Researcher: The target is a bacterial RNA 2',3'-cyclic phosphodiesterase: MEGTQLRVFVALEIPDEVREAIRSLIGQLEKNCRGARWAHVEGMHVTLKFIGEVPPERVGRIQAELAAVRSDQPVELSFRDVGFFPNERHPRVFWAGITSTPNLAELATEVERCMESLGIPREQRPFRPHLTLARFKSEEGLERLREALRNFKSLEFGSTRAREFHLYQSQLKPRGAEYTRLATFCFTPVKENPNSIKAGAT

The starting binder is a nanobody, numbered sequentially along its chain: QGQLVESGGGLVQPGGSLRLSCADAGDALNLIYMAWYRQAPGKERELVARIYDSGSIKYADFVKGRFTISRDNAKSTLYLQMNSLKPEDTAMYYCARRDLTSSSGAYWGQGTRVTVSA

Structure prediction before any mutation:
């Protein structure tokens, strides 16, 4: 009967342009820093809520609550710049930054409320979106990395106007997590056709 | 910042083919993508095709398999093979390049005109 649990989370996709820009950056930097474990860009998302393990029969209720989530406007996100946690001097994490309209955090709060109504605990940590690019296990190569970063006064990975989020399943595999999209939810009342890319978009 | 020079445009009958070229003198490092855009009179510029440094390719829906984007890295040249041309493909075609270090986004060539005469 049981043994089968789905590990699920709610996230926004990152645009292909952002993913490819990050891939390009990682490709240039990884040669210079052997002390880092570099991220796989295919798994990058902007996570709104980790739900955790649920029985498959609960997924329908989760989808029904998520389908009711709304925002009056699309969420605007800009993926730009890089930084270090806890600091540049002795970093553990190298990340790409996200700035957004305030309704990103509001969207995450609404998702939390909907999941709480189903008995799923609220996240206690502050909502602070970023994209992890690398984790450091030693300081080997950090000076070369800092040197390479001086070539980048400002980094622009891209931007997007998000109108939907997704429910994903995460499956842990020997080579890392694999993600499957279970459902898509449009949270704005007006949706433009995504098949066209406007000229001059930045 | 490099300079992009397009060529290969011209007048062609419906159903015909053209091959556009874009010479790119820019540095091969820091490339995110190269792309073809087009602009018909009175319309906004729109993406035709994009090729990323990784080799991933995106086509606009209206292409429907008729066009093929490619890049010869050794010659720093971007191509667009255009087959089964239609009158609605008539436009000025622009080569574009986006680099990782450019804060102003993509930069463009001067364009090459394609006319498909009904």
């Amino acid at each position: 009967m049981e043994g089968t649990q789905l590990r699920v989370f709610v996230a926004l996709e990152i645009p292909d342009e952002v993913r490819e820009a990050i891939r390009s950056l990682i490709g240039q930097l990884e040669k210079n820093c052997r002390g880092a474990r570099w991220a796989h860009v295919e798994g990058m998302h902007v996570t709104l809520k980790f739900i955790g393990e649920v029985p498959p029969e609960r997924v329908g209720r989760i989808q029904a609550e998520l389908a009711a989530v709304r925002s009056d406007q699309p969420v605007e996100l800009s993926f730009r710049d890089v930084g270090f946690f806890p600091n540049e001097r002795h970093p553990r994490v190298f990340w790409a930054g996200i700035t957004s309209t305030p309704n990103l955090a509001e969207l995450a709060t609404e998702v939390e409320r909907c999941m709480e109504s189903l008995g799923i605990p609220r996240e206690q940590r502050p909502f602070r979106p970023h994209l992890t690019l690398a984790r450091f296990k030693s300081e080997e190569g950090l000076e070369r990395l800092r040197e390479a970063l001086r070539n980048f006064k400002s980094l622009e990975f891209g931007s997007t106007r998000a109108r939907e989020f997704h429910l994903y399943q995460s499956q842990l595999k020997p080579r890392g997590a694999e993600y499957t999209r279970l459902a898509t939810f449009c949270f704005t009342p007006v949706k433009e056709n995504p098949n066209s890319i406007k000229a001059g978009a930045t | 910042q490099g300079q992009l020079v397009e060529s290969g445009g011209g007048l062609v009958q419906p159903g015909g083919s053209l091959r556009l070229s874009c010479a790119d003198a820019g540095d091969a490092l820091n490339l995110i993508y190269m792309a073809w855009y087009r602009q018909a009179p009175g319309k906004e510029r729109e993406l035709v095709a994009r090729i990323y440094d990784s080799g991933s390719i995106k086509y606009a829906d209206f292409v429907k398999g008729r066009f093929t984007i490619s890049r010869d890295n050794a010659k720093s040249t971007l191509y667009l093979q255009m087959n089964s041309l239609k009158p609605e493909d008539t436009a000025m075609y622009y080569c574009a390049r986006r680099d990782l270090t450019s804060s102003s986004g993509a930069y463009w060539g001067q364009g090459t005109r394609v006319t498909v005469s009904a």

Where does it sit?

Modeller: Every structure and binding outcome here is computed, not measured. The site includes an acidic-ended helical stretch of the target, Asp16 to Gln28, and a neighbouring segment, Asn151 to Gly158. The binder's CDR1 and CDR2 loops follow the helix, while its CDR3 sets Leu100 against target Leu25, Phe152, Leu155 and Phe157.

Researcher: Is the S56K candidate a better binder than the start?

Modeller: Yes, it is predicted to be better, and becomes the current lead. In CDR2, Ser56 hydrogen-bonds to target Glu20, whereas lysine forms a salt bridge with target Asp16. A long, positive side chain plausibly suits this acidic patch.

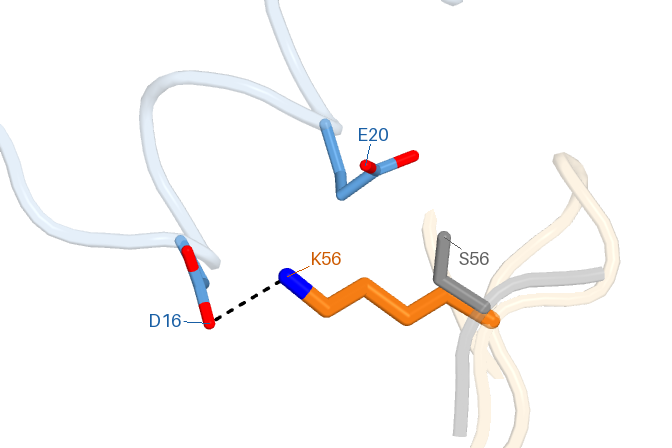
S56K is shown with the old side chain gray, the new one orange, and target Asp16 and Glu20 blue. Throughout, dashed lines are the polar contacts of just the one model drawn; only those that persist from model to model count as bonds in the text.

Researcher: Does Y52R outperform the current lead?

Modeller: No, it underperforms badly in the prediction. Tyr52 in CDR2 rests against target Glu17 and Glu20; with arginine, the binder has no reliable placement. Complementary charge apparently cannot substitute for the ring's packing.

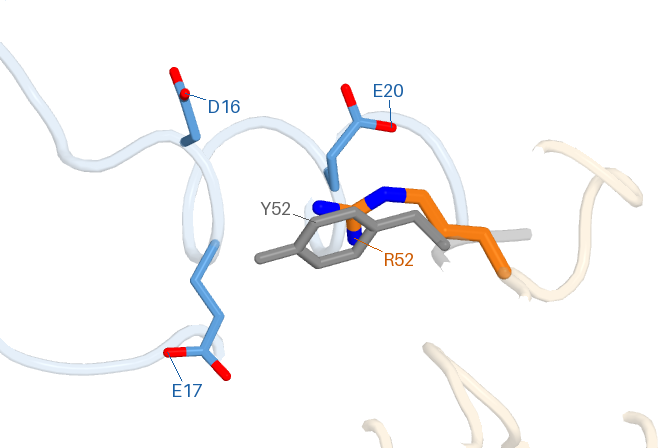
Y52R is shown with target Asp16, Glu17 and Glu20.

Researcher: If the current lead acquires L29V and K56R, which way does binding move?

Modeller: Sharply downward, by prediction. The backbone of CDR1's Leu29 hydrogen-bonds to target Gln28, and binder Lys56 pairs with target Asp16. The candidate's position is uncertain, so contacts cannot show which replacement is responsible.

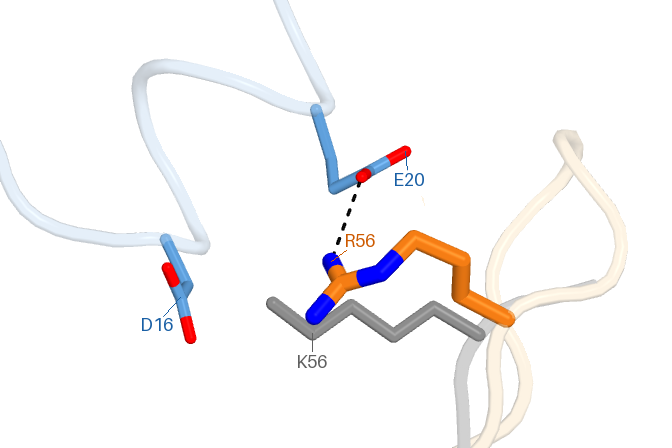
K56R is shown with target Asp16 and Glu20.

Researcher: Do Y52R, R98P and S103D make a better binder?

Modeller: No, a far poorer one is predicted, without a dependable pose. In the current lead's CDR3, Arg98 hydrogen-bonds to the backbone of target Glu156, which proline cannot do, and Ser103 grazes target Ser154 and Glu156. Y52R is already damaging alone, so the other effects remain unknown.

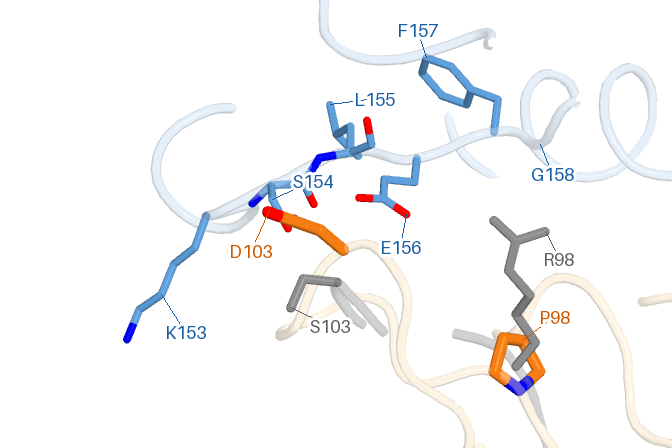
S103D and R98P are overlaid on the current lead's pose, beside target Lys153 to Gly158.

Researcher: Does Y52W outperform the current lead?

Modeller: No, modelled binding is far worse, and the docking is unresolved. Tryptophan is still aromatic, but may be too bulky to lie against target Glu17 and Glu20 as tyrosine does.

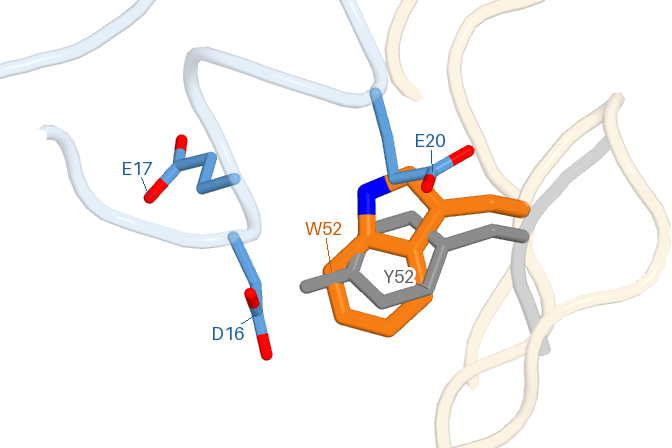
Y52W appears beside target Asp16, Glu17 and Glu20.

Researcher: Where do L29Y, I32F and Y52R take binding?

Modeller: Steeply down in the prediction, with no trustworthy pose. Ile32 in CDR1 sits against target Ala21, where phenylalanine might crowd the helix. However, Y52R could explain the loss without either CDR1 replacement.

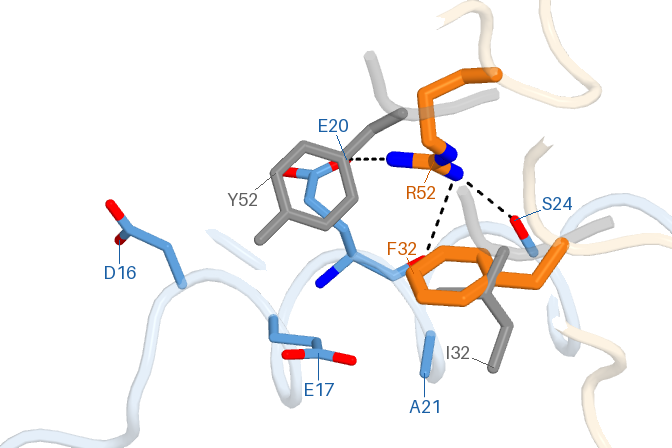
I32F and Y52R appear with target Glu17, Glu20 and Ala21.

Researcher: Is the candidate with Y52F and K56R better?

Modeller: No, it is predicted to be much poorer and cannot be placed reliably. Phenylalanine removes the hydroxyl from the ring facing target Glu17 and Glu20, while arginine reshapes the charge facing target Asp16. Either or both could matter.

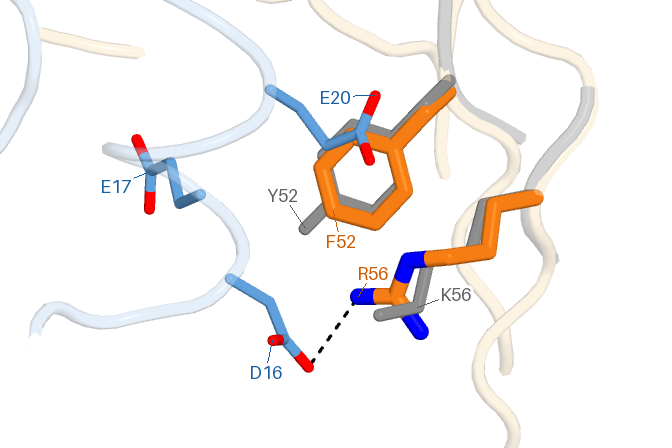
Y52F and K56R appear with target Asp16, Glu17 and Glu20.

Researcher: Does T101S with S102G outperform the current lead?

Modeller: No, they are expected to perform alike, so neither replacement stays. In CDR3, residue 101 still packs against target Phe152 and residue 102 still skims target Ser154. The threonine's methyl seems dispensable.

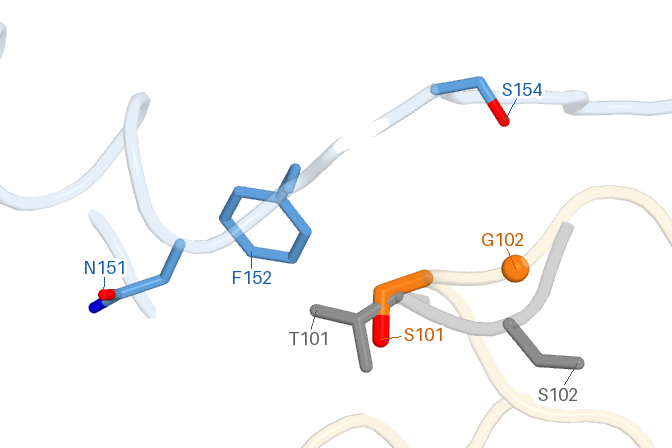
T101S and S102G are drawn with target Asn151, Phe152 and Ser154.

Researcher: Which way does binding go with L29F, K56R and S103G?

Modeller: Downward, according to the prediction. Binder Phe29 keeps the backbone bond to target Gln28, Gly103 remains marginal, and Arg56 forms salt bridges with target Asp16 and Glu20. These contacts do not explain the decline, and extra charge pairing evidently guarantees nothing.

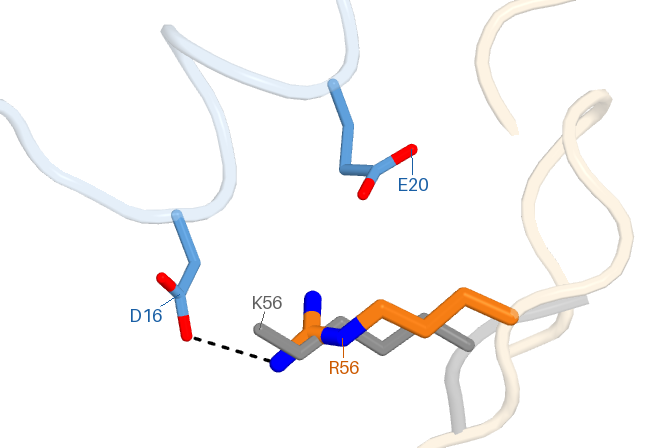
K56R is drawn with target Asp16 and Glu20.

Researcher: Do N30G, M34R and D53W make a better binder?

Modeller: Yes, predicted binding improves, and all three join S56K in the current lead. In CDR2, Asp53 only brushes target Ser24, whereas tryptophan covers target Ser24, Gly27 and Gln28. Small helix residues plausibly leave room for its broad ring. In CDR1, Gly30 makes a backbone hydrogen bond to target Gln28, which asparagine hardly touches in the previous lead. Binder residue 34 has no stable contact either way.

The pose also shifts. Binder Leu29 trades its bond to target Gln28 for packing against Asn151 and Phe152, binder Leu100 exchanges target Phe152 for Ala21, and binder Tyr52 leaves target Glu17. No single replacement can take the credit.

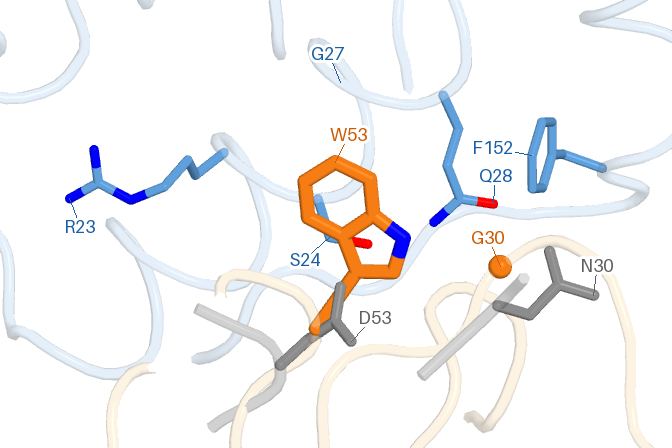
D53W and N30G are shown with target Ser24, Gly27, Gln28 and Phe152.

Researcher: Does a candidate with W53L, D99N and S103K outperform that lead?

Modeller: No, they are modelled as comparable, and the current lead stands. Binder Leu53 reaches only target Ser24, Lys103 approaches the like-charged target Arg80, and residue 99 still lacks steady contact. Binder Tyr52 regains target Glu17, while binder Leu29 loses target Asn151. Tryptophan's wider coverage seems unnecessary in this combination.

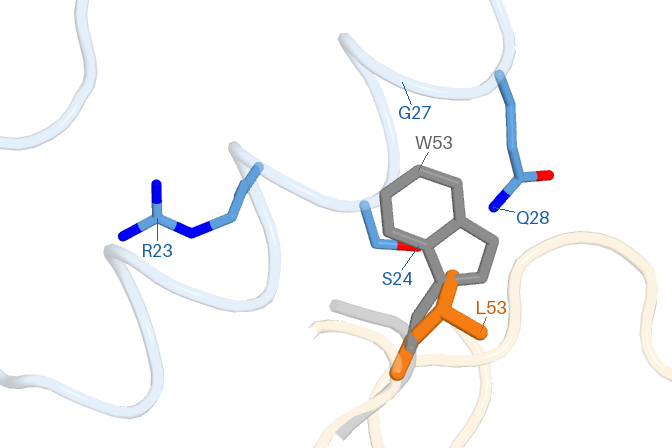
W53L is shown with target Ser24, Gly27 and Gln28.

Researcher: If the current lead acquires R50V and Y59H, where does binding move?

Modeller: Probably nowhere; the prediction is flat, so neither is kept. In CDR2, Arg50 by now only grazes target Glu17, and neither Val50 nor either residue at 59 makes lasting contact. Binder Lys56 switches its salt bridge to target Glu20, binder Lys58 takes over target Asp16, and binder Ser103 meets target Glu156. The acidic patch appears to accept alternative partners.

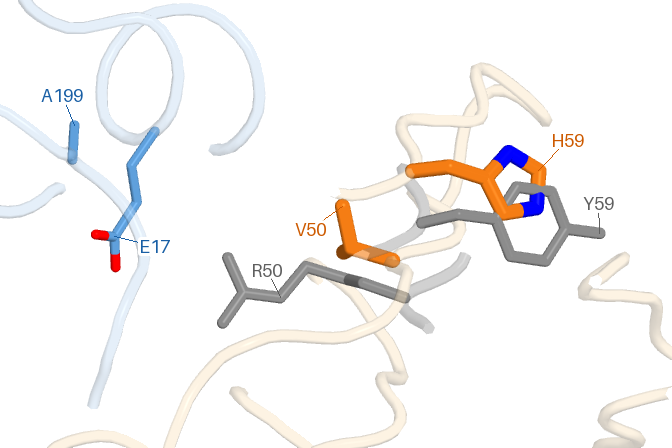
R50V and Y59H appear with target Glu17 and Ala199.

Researcher: Is the L31P, I32P and S54D candidate better?

Modeller: No, predicted binding is far poorer, with no settled pose. Binder Leu31 hydrogen-bonds through its backbone to target Ser24 and Gln28, and binder Ile32 touches target Ala21. Prolines remove backbone hydrogen donors and may distort CDR1. In CDR2, Ser54 hydrogen-bonds to target Glu20, which could repel aspartate.

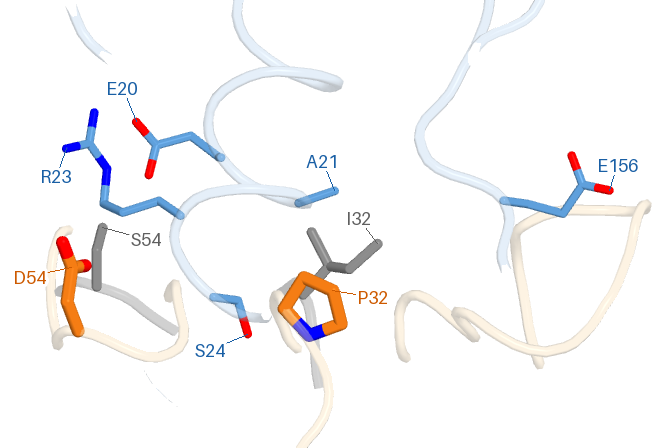
I32P and S54D appear with target Glu20, Ala21 and Ser24.

Researcher: Do L31M, Y33L and L100I together outperform the current lead?

Modeller: No, they fall far short in the prediction, leaving the placement uncertain. Binder Leu100 nestles among target Ala21, Leu25, Leu155 and Phe157, with a backbone-to-backbone hydrogen bond to Glu156. Isoleucine branches nearer the backbone and may fit badly. But CDR1 also changes, at the helix-bonding Leu31 and at Tyr33, which skims target Glu17, so the cause is unclear.

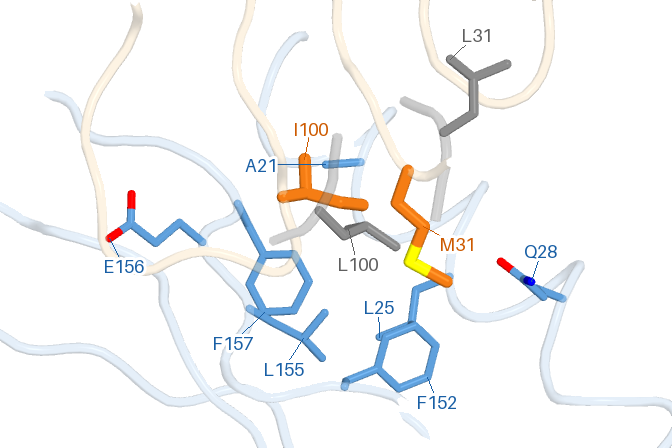
L100I and L31M are drawn with target Ala21, Leu25, Gln28, Leu155 and Phe157.

Researcher: Which way does S104G move binding?

Modeller: It is expected to stay flat, and the replacement is dropped. Neither residue at this CDR3 position steadily engages the target, which may be why.

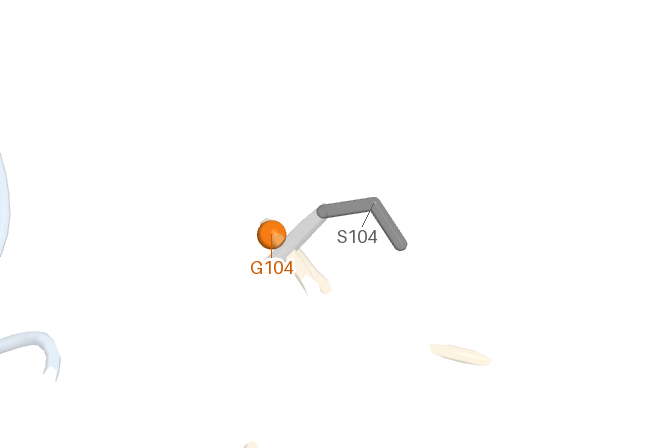
S104G is shown with no target residue near enough to draw.

Researcher: Is the I32Y version better?

Modeller: No, it is predicted to be on par, so isoleucine stays. Tyrosine keeps the contact with target Ala21, adds Glu20, and hydrogen-bonds to Glu17's backbone and side chain. Binder Tyr52 also engages target Glu17, and binder Lys56 switches from target Asp16 to Glu20. However, binder Arg98 loses its bond to target Glu156, and binder Leu100 loses target Leu155, perhaps cancelling the gains.

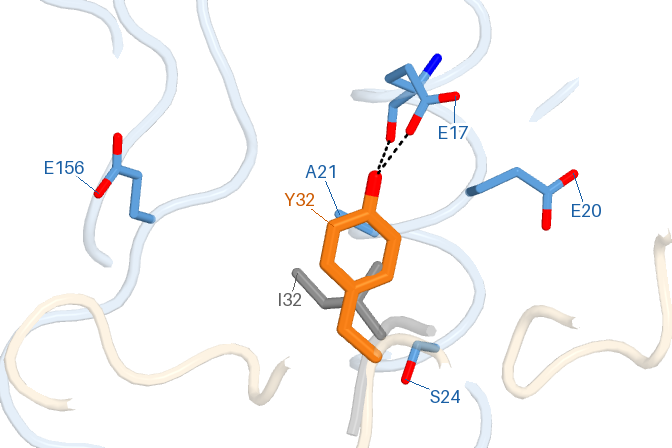
I32Y is drawn with target Glu17, Glu20 and Ala21.

Researcher: Does D99L with A106P outperform the current lead?

Modeller: Yes, it does in the prediction, and both are kept. Neither CDR3 position has steady target contact before or after, although binder Tyr52 regains its packing against target Glu17. An indirect effect on loop shape is possible, but the contacts do not establish it.

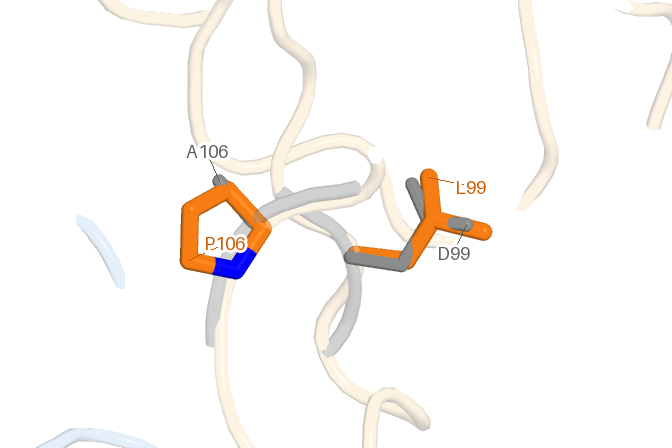
D99L and A106P are shown with no target residue near enough to draw.

Researcher: Which design is best overall?

Modeller: That candidate, carrying N30G, M34R, D53W, S56K, D99L and A106P, is predicted to bind far better than the start, with a confidently modelled interface: QGQLVESGGGLVQPGGSLRLSCADAGDALGLIYRAWYRQAPGKERELVARIYWSGKIKYADFVKGRFTISRDNAKSTLYLQMNSLKPEDTAMYYCARRLLTSSSGPYWGQGTRVTVSA

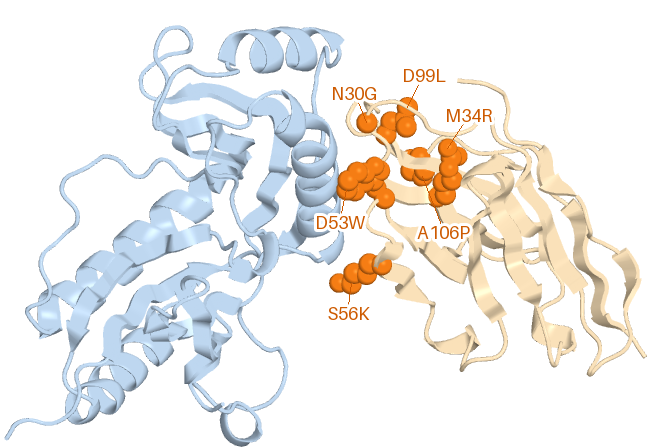
The final complex shows the target pale blue, the binder pale orange, and side chains differing from the start as orange spheres.

Researcher: What does this target want from a binder?

Modeller: In CDR2, the predictions favor Lys56 near target Asp16, Tyr52 against target Glu17 and Glu20, and tryptophan or leucine at 53 over target Ser24. They also favor retaining binder Ser54's hydrogen bond to target Glu20 and CDR1's backbone bonds to target Ser24 and Gln28. Binder Leu29, Ile32 and Leu100 supply hydrophobic packing, with a small side chain at 101, while binder Arg98 holds the backbone of target Glu156.

The predictions argue most directly against arginine or tryptophan at binder position 52. Prolines at 31 and 32, aspartate at 54, arginine at 56 and isoleucine at 100 also deserve caution, though that evidence comes only from combined replacements.